# A nanobody against chemotaxis protein CheY

The target was the chemotaxis protein CheY from Bacteroidota, possibly a single domain of it.

Target sequence: MKSKHLLIVDDEPAILKLLQFILSKDYTVTLKNNGLEAVLWLEEGNKPDLIILDINMPYFNGQEFFKSLKVSGLFQEIPVIILTGHTDIDQLKADLQFPVAAIIPKPFNPSILQNAVKSFARSRSEIF

Starting nanobody, numbered sequentially along the chain: QVQLQESGGGLVQAGGSLRLSCAKSGRNFNFKYMGWFRQAPGKEREFVAAIGLDDGGANYADSVKGRFTILRDKGMNTAYLQMNSLEPEDTAVYYCAAIRLLGADGERSAFWGQGTQVTVSS

The two are predicted to dock like this:
């Protein structure tokens, strides 16, 4: 019943462990410490209800990944919460070119992140 | 329309080295990465290494850092995996992948080779 599924993509093990701790009580959580593994997981037919994405992973273009989600017919409706370590949020929004559910600076306030997830991790059955 | 051909696998003693090669041919889909994954019997496929075709940046699984090096040629059609200090735990079928990000056209994001066996004996 409450199996909303979150995909969390961040190359920092401590961040993944923290997010799992604060979110897995209420959500099914899939952790990927590598953006390519996240791409492959999605291509295998997995469709999360929400994605939490670190835009600043080394050796992986998080902005291009975000844009690829938003041009995909399969994934464009999935809300994306972006974690970022940088202070120029307005420039990031301009560079992303697509709406984002939320942008949360690192270090983040767990309550703010949990509220954003609750607000945007909704799924309605399209079956009836 | 995209083919990936791995070579360079084989049997090697622990502590030895191998170099894998992967040649990409066929239609060019604006690939962003080439990489290596491996699968041991009874285990799930795991990421080994990848290199960005635009920037040359390399990323490695923790289990291979310092021992493996991924390289590409300037033509961006061949990726190499230099594997040093091999251990029996590295025994697996190694698959090359060429990866473009998700796209609107519904085509696959990743294309795979057939795999090459690496066996490390103790």
């Amino acid at each position: 019943m409450k199996s909303k599924h979150l995909l969390i993509v961040d190359d920092e093990p401590a961040i993944l462990k923290l997010l799992q701790f604060i979110l897995s009580k209420d959500y099914t959580v899939t952790l990927k410490n590598n953006g390519l593994e996240a791409v492959l997981w999605l291509e295998e037919g997995n469709k999360p209800d929400l994605i939490i994405l670190d835009i600043n992973m080394p050796y992986f273009n998080g902005q291009e990944f975000f844009k690829s989600l938003k041009v995909s017919g399969l994934f464009q409706e999935i809300p994306v919460i972006i974690l970022t370590g940088h202070t120029d949020i307005d420039q990031l929004k301009a560079d992303l070119q697509f709406p984002v559910a939320a942008i949360i600076p690192k270090p983040f306030n767990p309550s703010i992140l949990q509220n954003a997830v609750k607000s945007f991790a909704r799924s309605r059955s399209e079956i009836f | 329309q995209v083919q990936l051909q791995e070579s360079g696998g084989g049997l090697v003693q622990a502590g030895g080295s191998l170099r894998l090669s992967c040649a990409k041919s066929g239609r060019n889909f604006n690939f962003k990465y080439m990489g290596w994954f491996r699968q041991a019997p009874g285990k799930e496929r795991e990421f080994v290494a990848a290199i960005g075709l635009d920037d040359g940046g390399a990323n490695y699984a923790d289990s291979v850092k310092g021992r493996f090096t991924i390289l590409r040629d300037k033509g961006m059609n061949t990726a190499y995996l230099q594997m040093n200090s091999l251990e029996p735990e590295d025994t697996a079928v190694y698959y090359c992948a060429a990866i473009r990000l998700l796209g609107a056209d519904g085509e696959r994001s990743a294309f795979w080779g057939q795999g090459t066996q690496v066996t490390v004996s103790s």

All the structures and outcomes here were computed rather than measured, and real binding may differ.

## CDR1, CDR2 and the target's Y59–N61 loop

We began with G57→S, and I'd call it neutral for predicted binding. In CDR2, glycine had only grazed the target's Y59, whereas serine rested against it, as did the binder's N59. But framework F47 lost its backbone hydrogen bond to the target's E37, perhaps offsetting the gain. We kept the starting design.

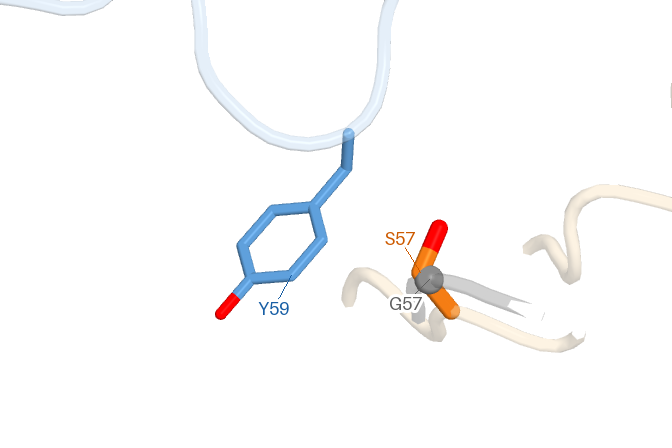
G57→S beside the target's Y59, with the old side chain gray, the new one orange and target residues blue. The close-ups each come from a single predicted structure, whose polar contacts are dashed; a bond that most other predictions lack is treated as absent in the text.

Predicted affinity after Y33→T turned out lower. This CDR1 tyrosine had lain against the target's L36 and F60 and hydrogen-bonded to the backbone of N61. Threonine gave no reliable pose, possibly because it was too short to do either job.

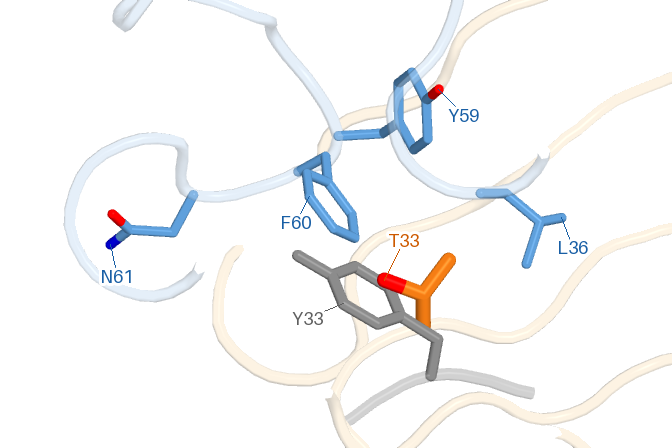
Y33→T with the target's L36, Y59, F60 and N61.

With Y33→F/I99→L, the modelled interface was likely worse than the starting one. Phenylalanine lacked tyrosine's hydroxyl, and leucine reshaped a CDR3 side chain that had touched the target's L36. The binder could not be placed with confidence, and either substitution might have been responsible.

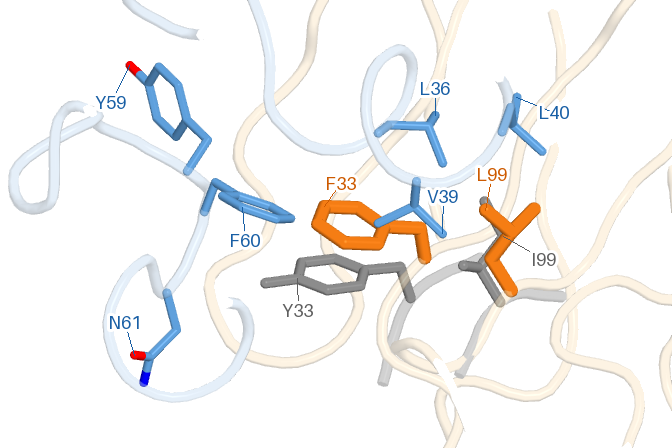
Y33→F/I99→L with the target's L36, V39, L40, Y59, F60 and N61.

## From the loop to the neighboring helices

Against the starting design, G57→A/L101→F won on predicted affinity. Alanine settled against the target's Y59, joined by the binder's N59. In CDR3, L101 had met the target's F60 and E64; phenylalanine added V39, F65 and S68, although the binder's L102 lost touch with S68 and L69. A broad ring plausibly suited this partly aromatic patch, but the round could not separate the substitutions. Both were carried forward.

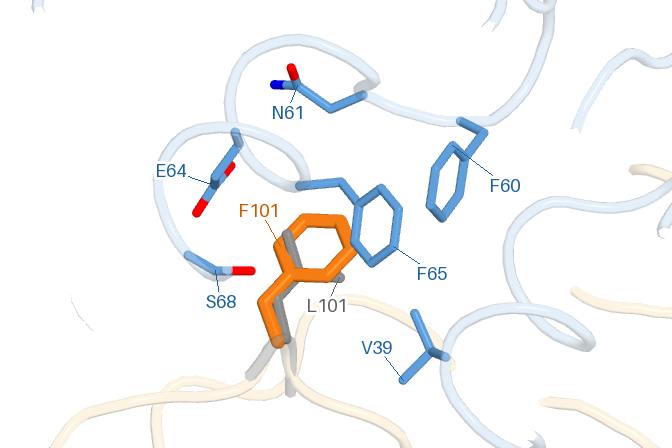
L101→F among the target's V39, F60, N61, E64, F65 and S68.

Next came Y33→W, which I'd call a predicted loser for binding. Tryptophan still met the target's L36 and F60, but the hydrogen bond to N61 disappeared. The binder's I99 also came away from L36, and F101 from V39, so a bigger ring apparently could not replace tyrosine's fit.

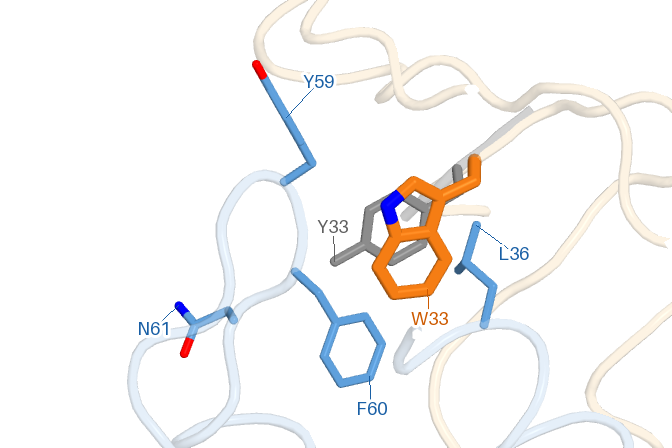
Y33→W with the target's L36, Y59, F60 and N61.

## CDR3 beside the target's E43

Computed affinity after A110→P fell sharply. Alanine had hydrogen-bonded through its backbone to the target's E43, and with proline no dependable pose emerged. Proline has no amide hydrogen to donate and restricts the backbone, either of which could have disrupted this contact.

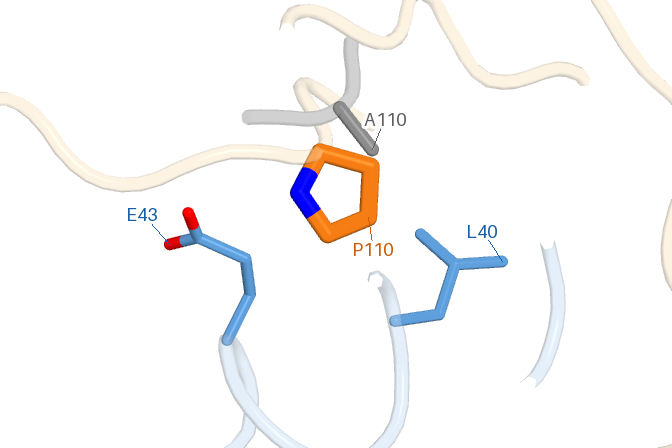
A110→P near the target's L40 and E43.

With A110→S, the predicted interface was likely better than that of the best design so far. Serine preserved the backbone bond to the target's E43 and added one from its side chain. Elsewhere, the binder's L102 regained L69, while A57 left Y59 and F101 left V39. A small hydroxyl donor facing a carboxylate probably explained the gain, and we kept it.

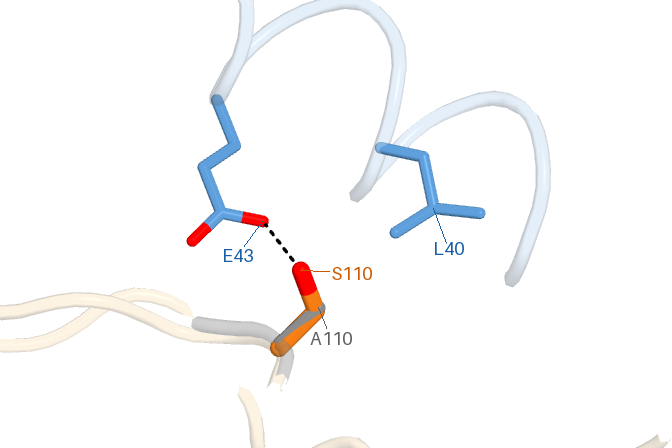
A110→S near the target's L40 and E43.

## The hydrophobic surface under the CDRs

Against the best design so far, L102→I tied on predicted affinity. This CDR3 leucine had touched the target's S68, L69 and F75; isoleucine touched L42 and F75. The same bulk seemed merely to trade partners, and leucine stayed.

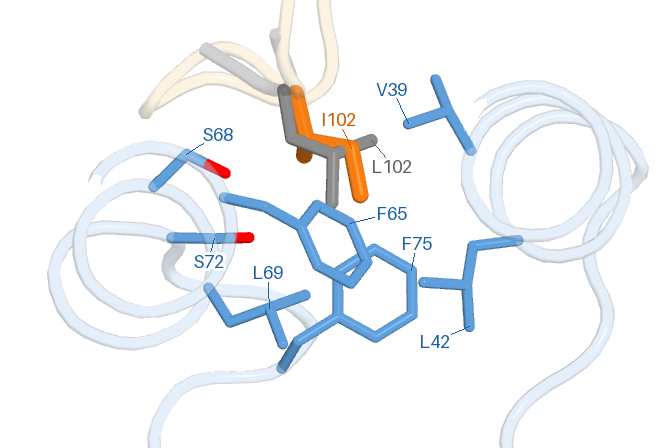
L102→I among the target's V39, L42, F65, S68, L69, S72 and F75.

I'd call A50→G/N59→T, both in CDR2, a heavy loser for predicted binding. Glycine skimmed the target's L36 as alanine had, threonine lay on the target's Y59 as asparagine had, and the binder's A57 returned to that ring. The contacts did not explain the loss.

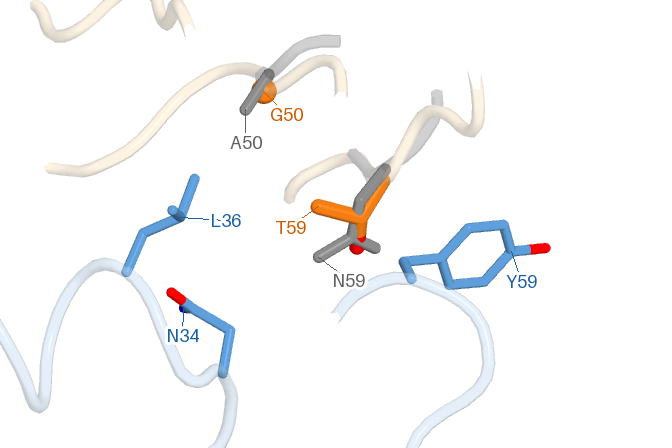
A50→G/N59→T with the target's N34, L36 and Y59.

Expected affinity following F101→R came out far lower. Phenylalanine had nestled against the target's F60, E64, F65 and S68, whereas arginine left the pose uncertain. Despite the nearby glutamate, this site seemed to prefer a nonpolar ring to a flexible, charged chain.

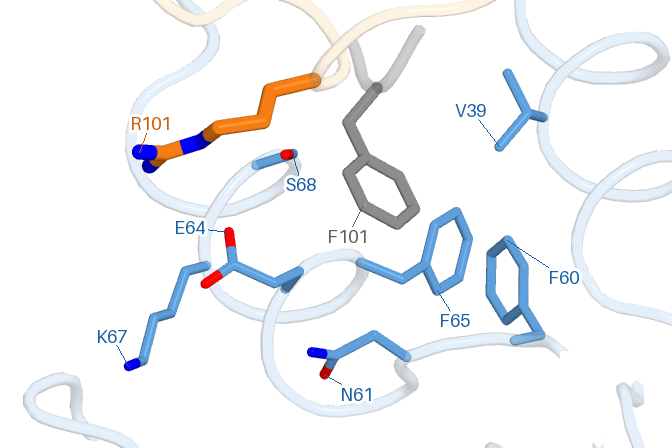
F101→R among the target's V39, F60, N61, E64, F65, K67 and S68.

## CDR1 against L36, F60 and N61

With Y33→M, the modelled interface was likely much worse than that of the best design so far. Methionine kept the target's L36 and F60 but made no hydrogen bond to N61. Framework F37 picked up the target's L36 and E37, and F47 picked up N34, yet this extra packing apparently could not make up for tyrosine.

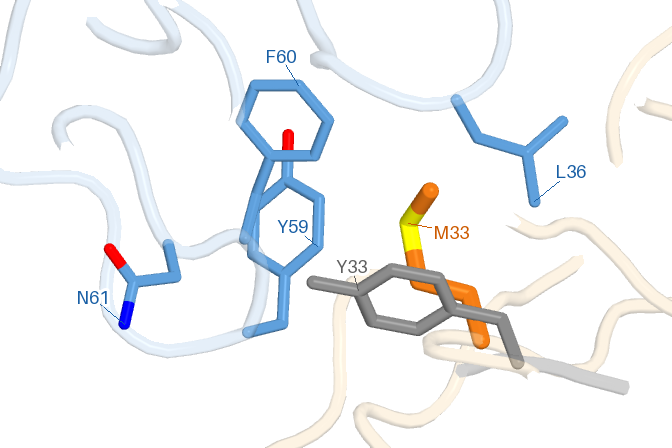
Y33→M with the target's L36, Y59, F60 and N61.

Against the best design so far, Y33→V lost badly on predicted affinity. No trustworthy pose was found. Short and branched like threonine, valine presumably covered too little of the target's L36 and F60, and its side chain could not hydrogen-bond to N61.

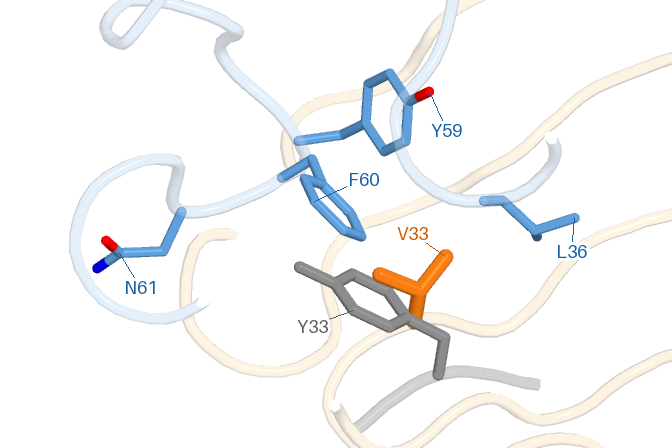
Y33→V with the target's L36, Y59, F60 and N61.

I'd call Y33→F/S109→K a loser by a wide margin in the predictions. Phenylalanine again removed the hydroxyl near the target's N61, while lysine replaced a CDR3 serine whose backbone had bonded to E43. The pose was unresolved. Both pairs containing Y33→F had lost, which cast suspicion on it, but it was never tested alone.

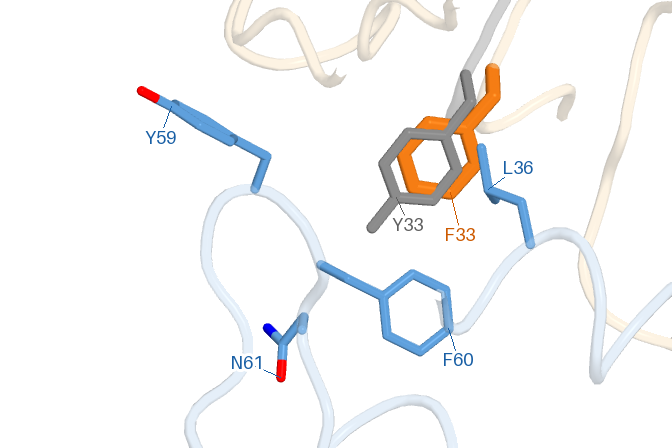
Y33→F with the target's L36, Y59, F60 and N61.

## Across CDR3 and CDR1

Predicted affinity following L102→F turned out higher. Phenylalanine retained leucine's contacts with the target's S68, L69 and F75 and extended to V39, L42 and F65. The binder's F101 also recovered V39, and F47 gained N34. Since isoleucine had only tied, the larger, flat ring probably filled this hydrophobic patch more completely. This became the best design so far.

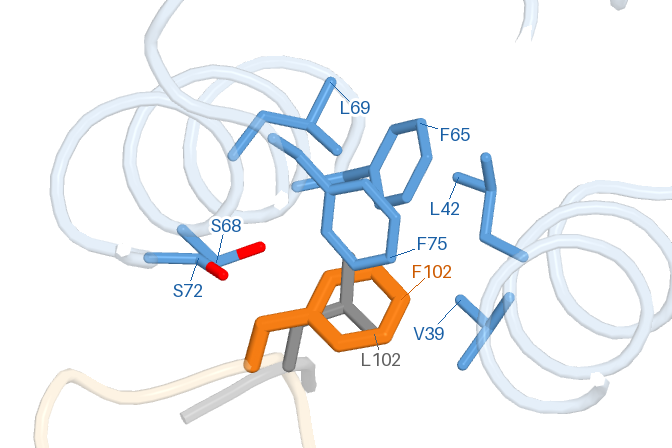
L102→F among the target's V39, L42, F65, S68, L69, S72 and F75.

With Y33→S, the computed interface was likely far worse than that of the best design so far. Serine only brushed the target's L36, losing F60 and the bond to N61, so a hydroxyl without tyrosine's reach seemed insufficient. The binder's F37 gained L36 and I99 gained V39, but F101 lost V39, and the binder's D54 came near the target's E64, another negative charge.

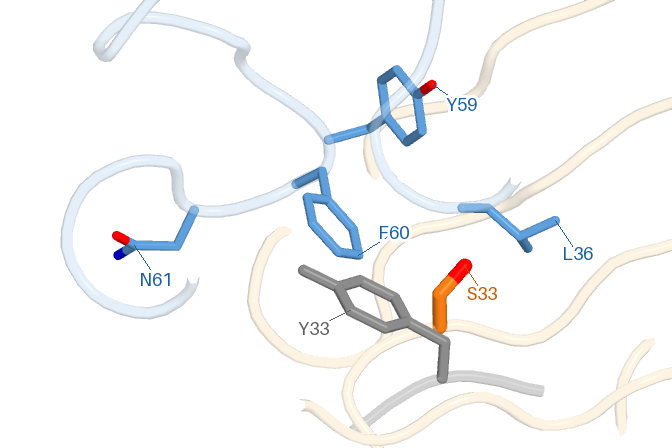
Y33→S with the target's L36, Y59, F60 and N61.

Against the best design so far, F101→T/S110→N lost heavily on predicted affinity. Phenylalanine had spanned the target's V39, F60, N61, E64, F65 and S68; threonine merely grazed V39 and S68. Asparagine lay against L40 and E43 and kept a side-chain hydrogen bond to E43, but lost the backbone one. Either loss could have mattered.

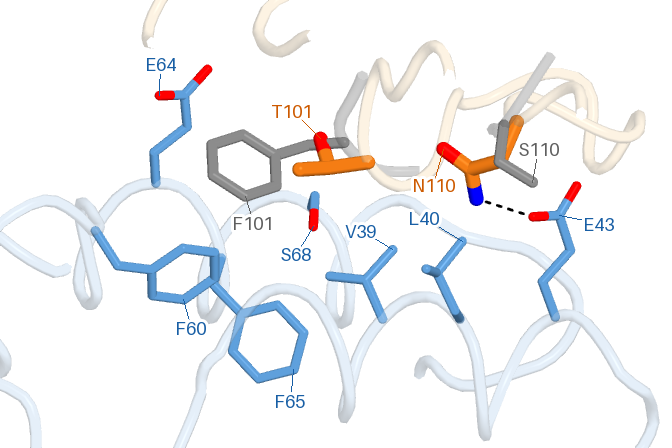
F101→T/S110→N with the target's V39, L40, E43, F60, E64, F65 and S68.

## The whole interface

The best design overall carried G57→A/L101→F/L102→F/A110→S. It was predicted to bind far better than the start, with a confidently modelled interface.

Final sequence: QVQLQESGGGLVQAGGSLRLSCAKSGRNFNFKYMGWFRQAPGKEREFVAAIGLDDGAANYADSVKGRFTILRDKGMNTAYLQMNSLEPEDTAVYYCAAIRFFGADGERSSFWGQGTQVTVSS

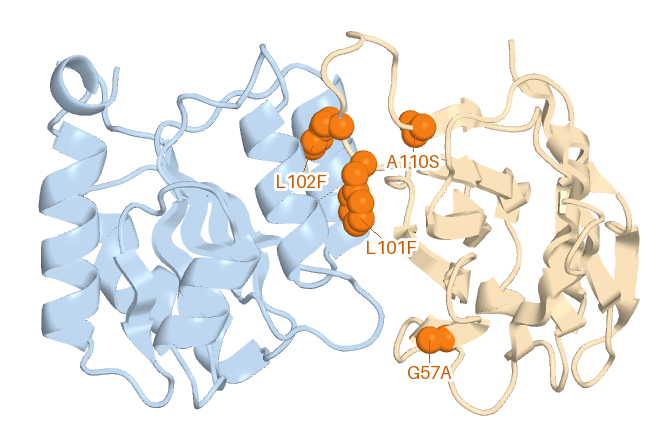
The final complex, with the target pale blue, the binder pale orange and side chains that differ from the start as orange spheres.

So what did this target want? The predictions favored tyrosine at binder position 33, covering the target's L36 and F60 while bonding to the N61 backbone. They favored phenylalanines at 101 and 102, spread over the surface formed by the target's V39, L42, F60, F65, L69 and F75. At 110 they favored serine, engaging E43 through both backbone and side chain, next to the backbone bond from S109.

Around that core, the binder's K32 and R45 formed salt bridges with the target's E64 and E44. Framework F37 and W112 covered L40, F47 met N34 and E37, I99 met L36, and the binder's N59 rested on the target's Y59. A57 ended without a clear contact, and its own contribution remained unknown.

The predictions argued against replacing Y33, putting proline at 110 or putting arginine at 101. More tentatively, because these changes came in pairs, they also discouraged a small polar residue at 101 and altering A50 and N59 together.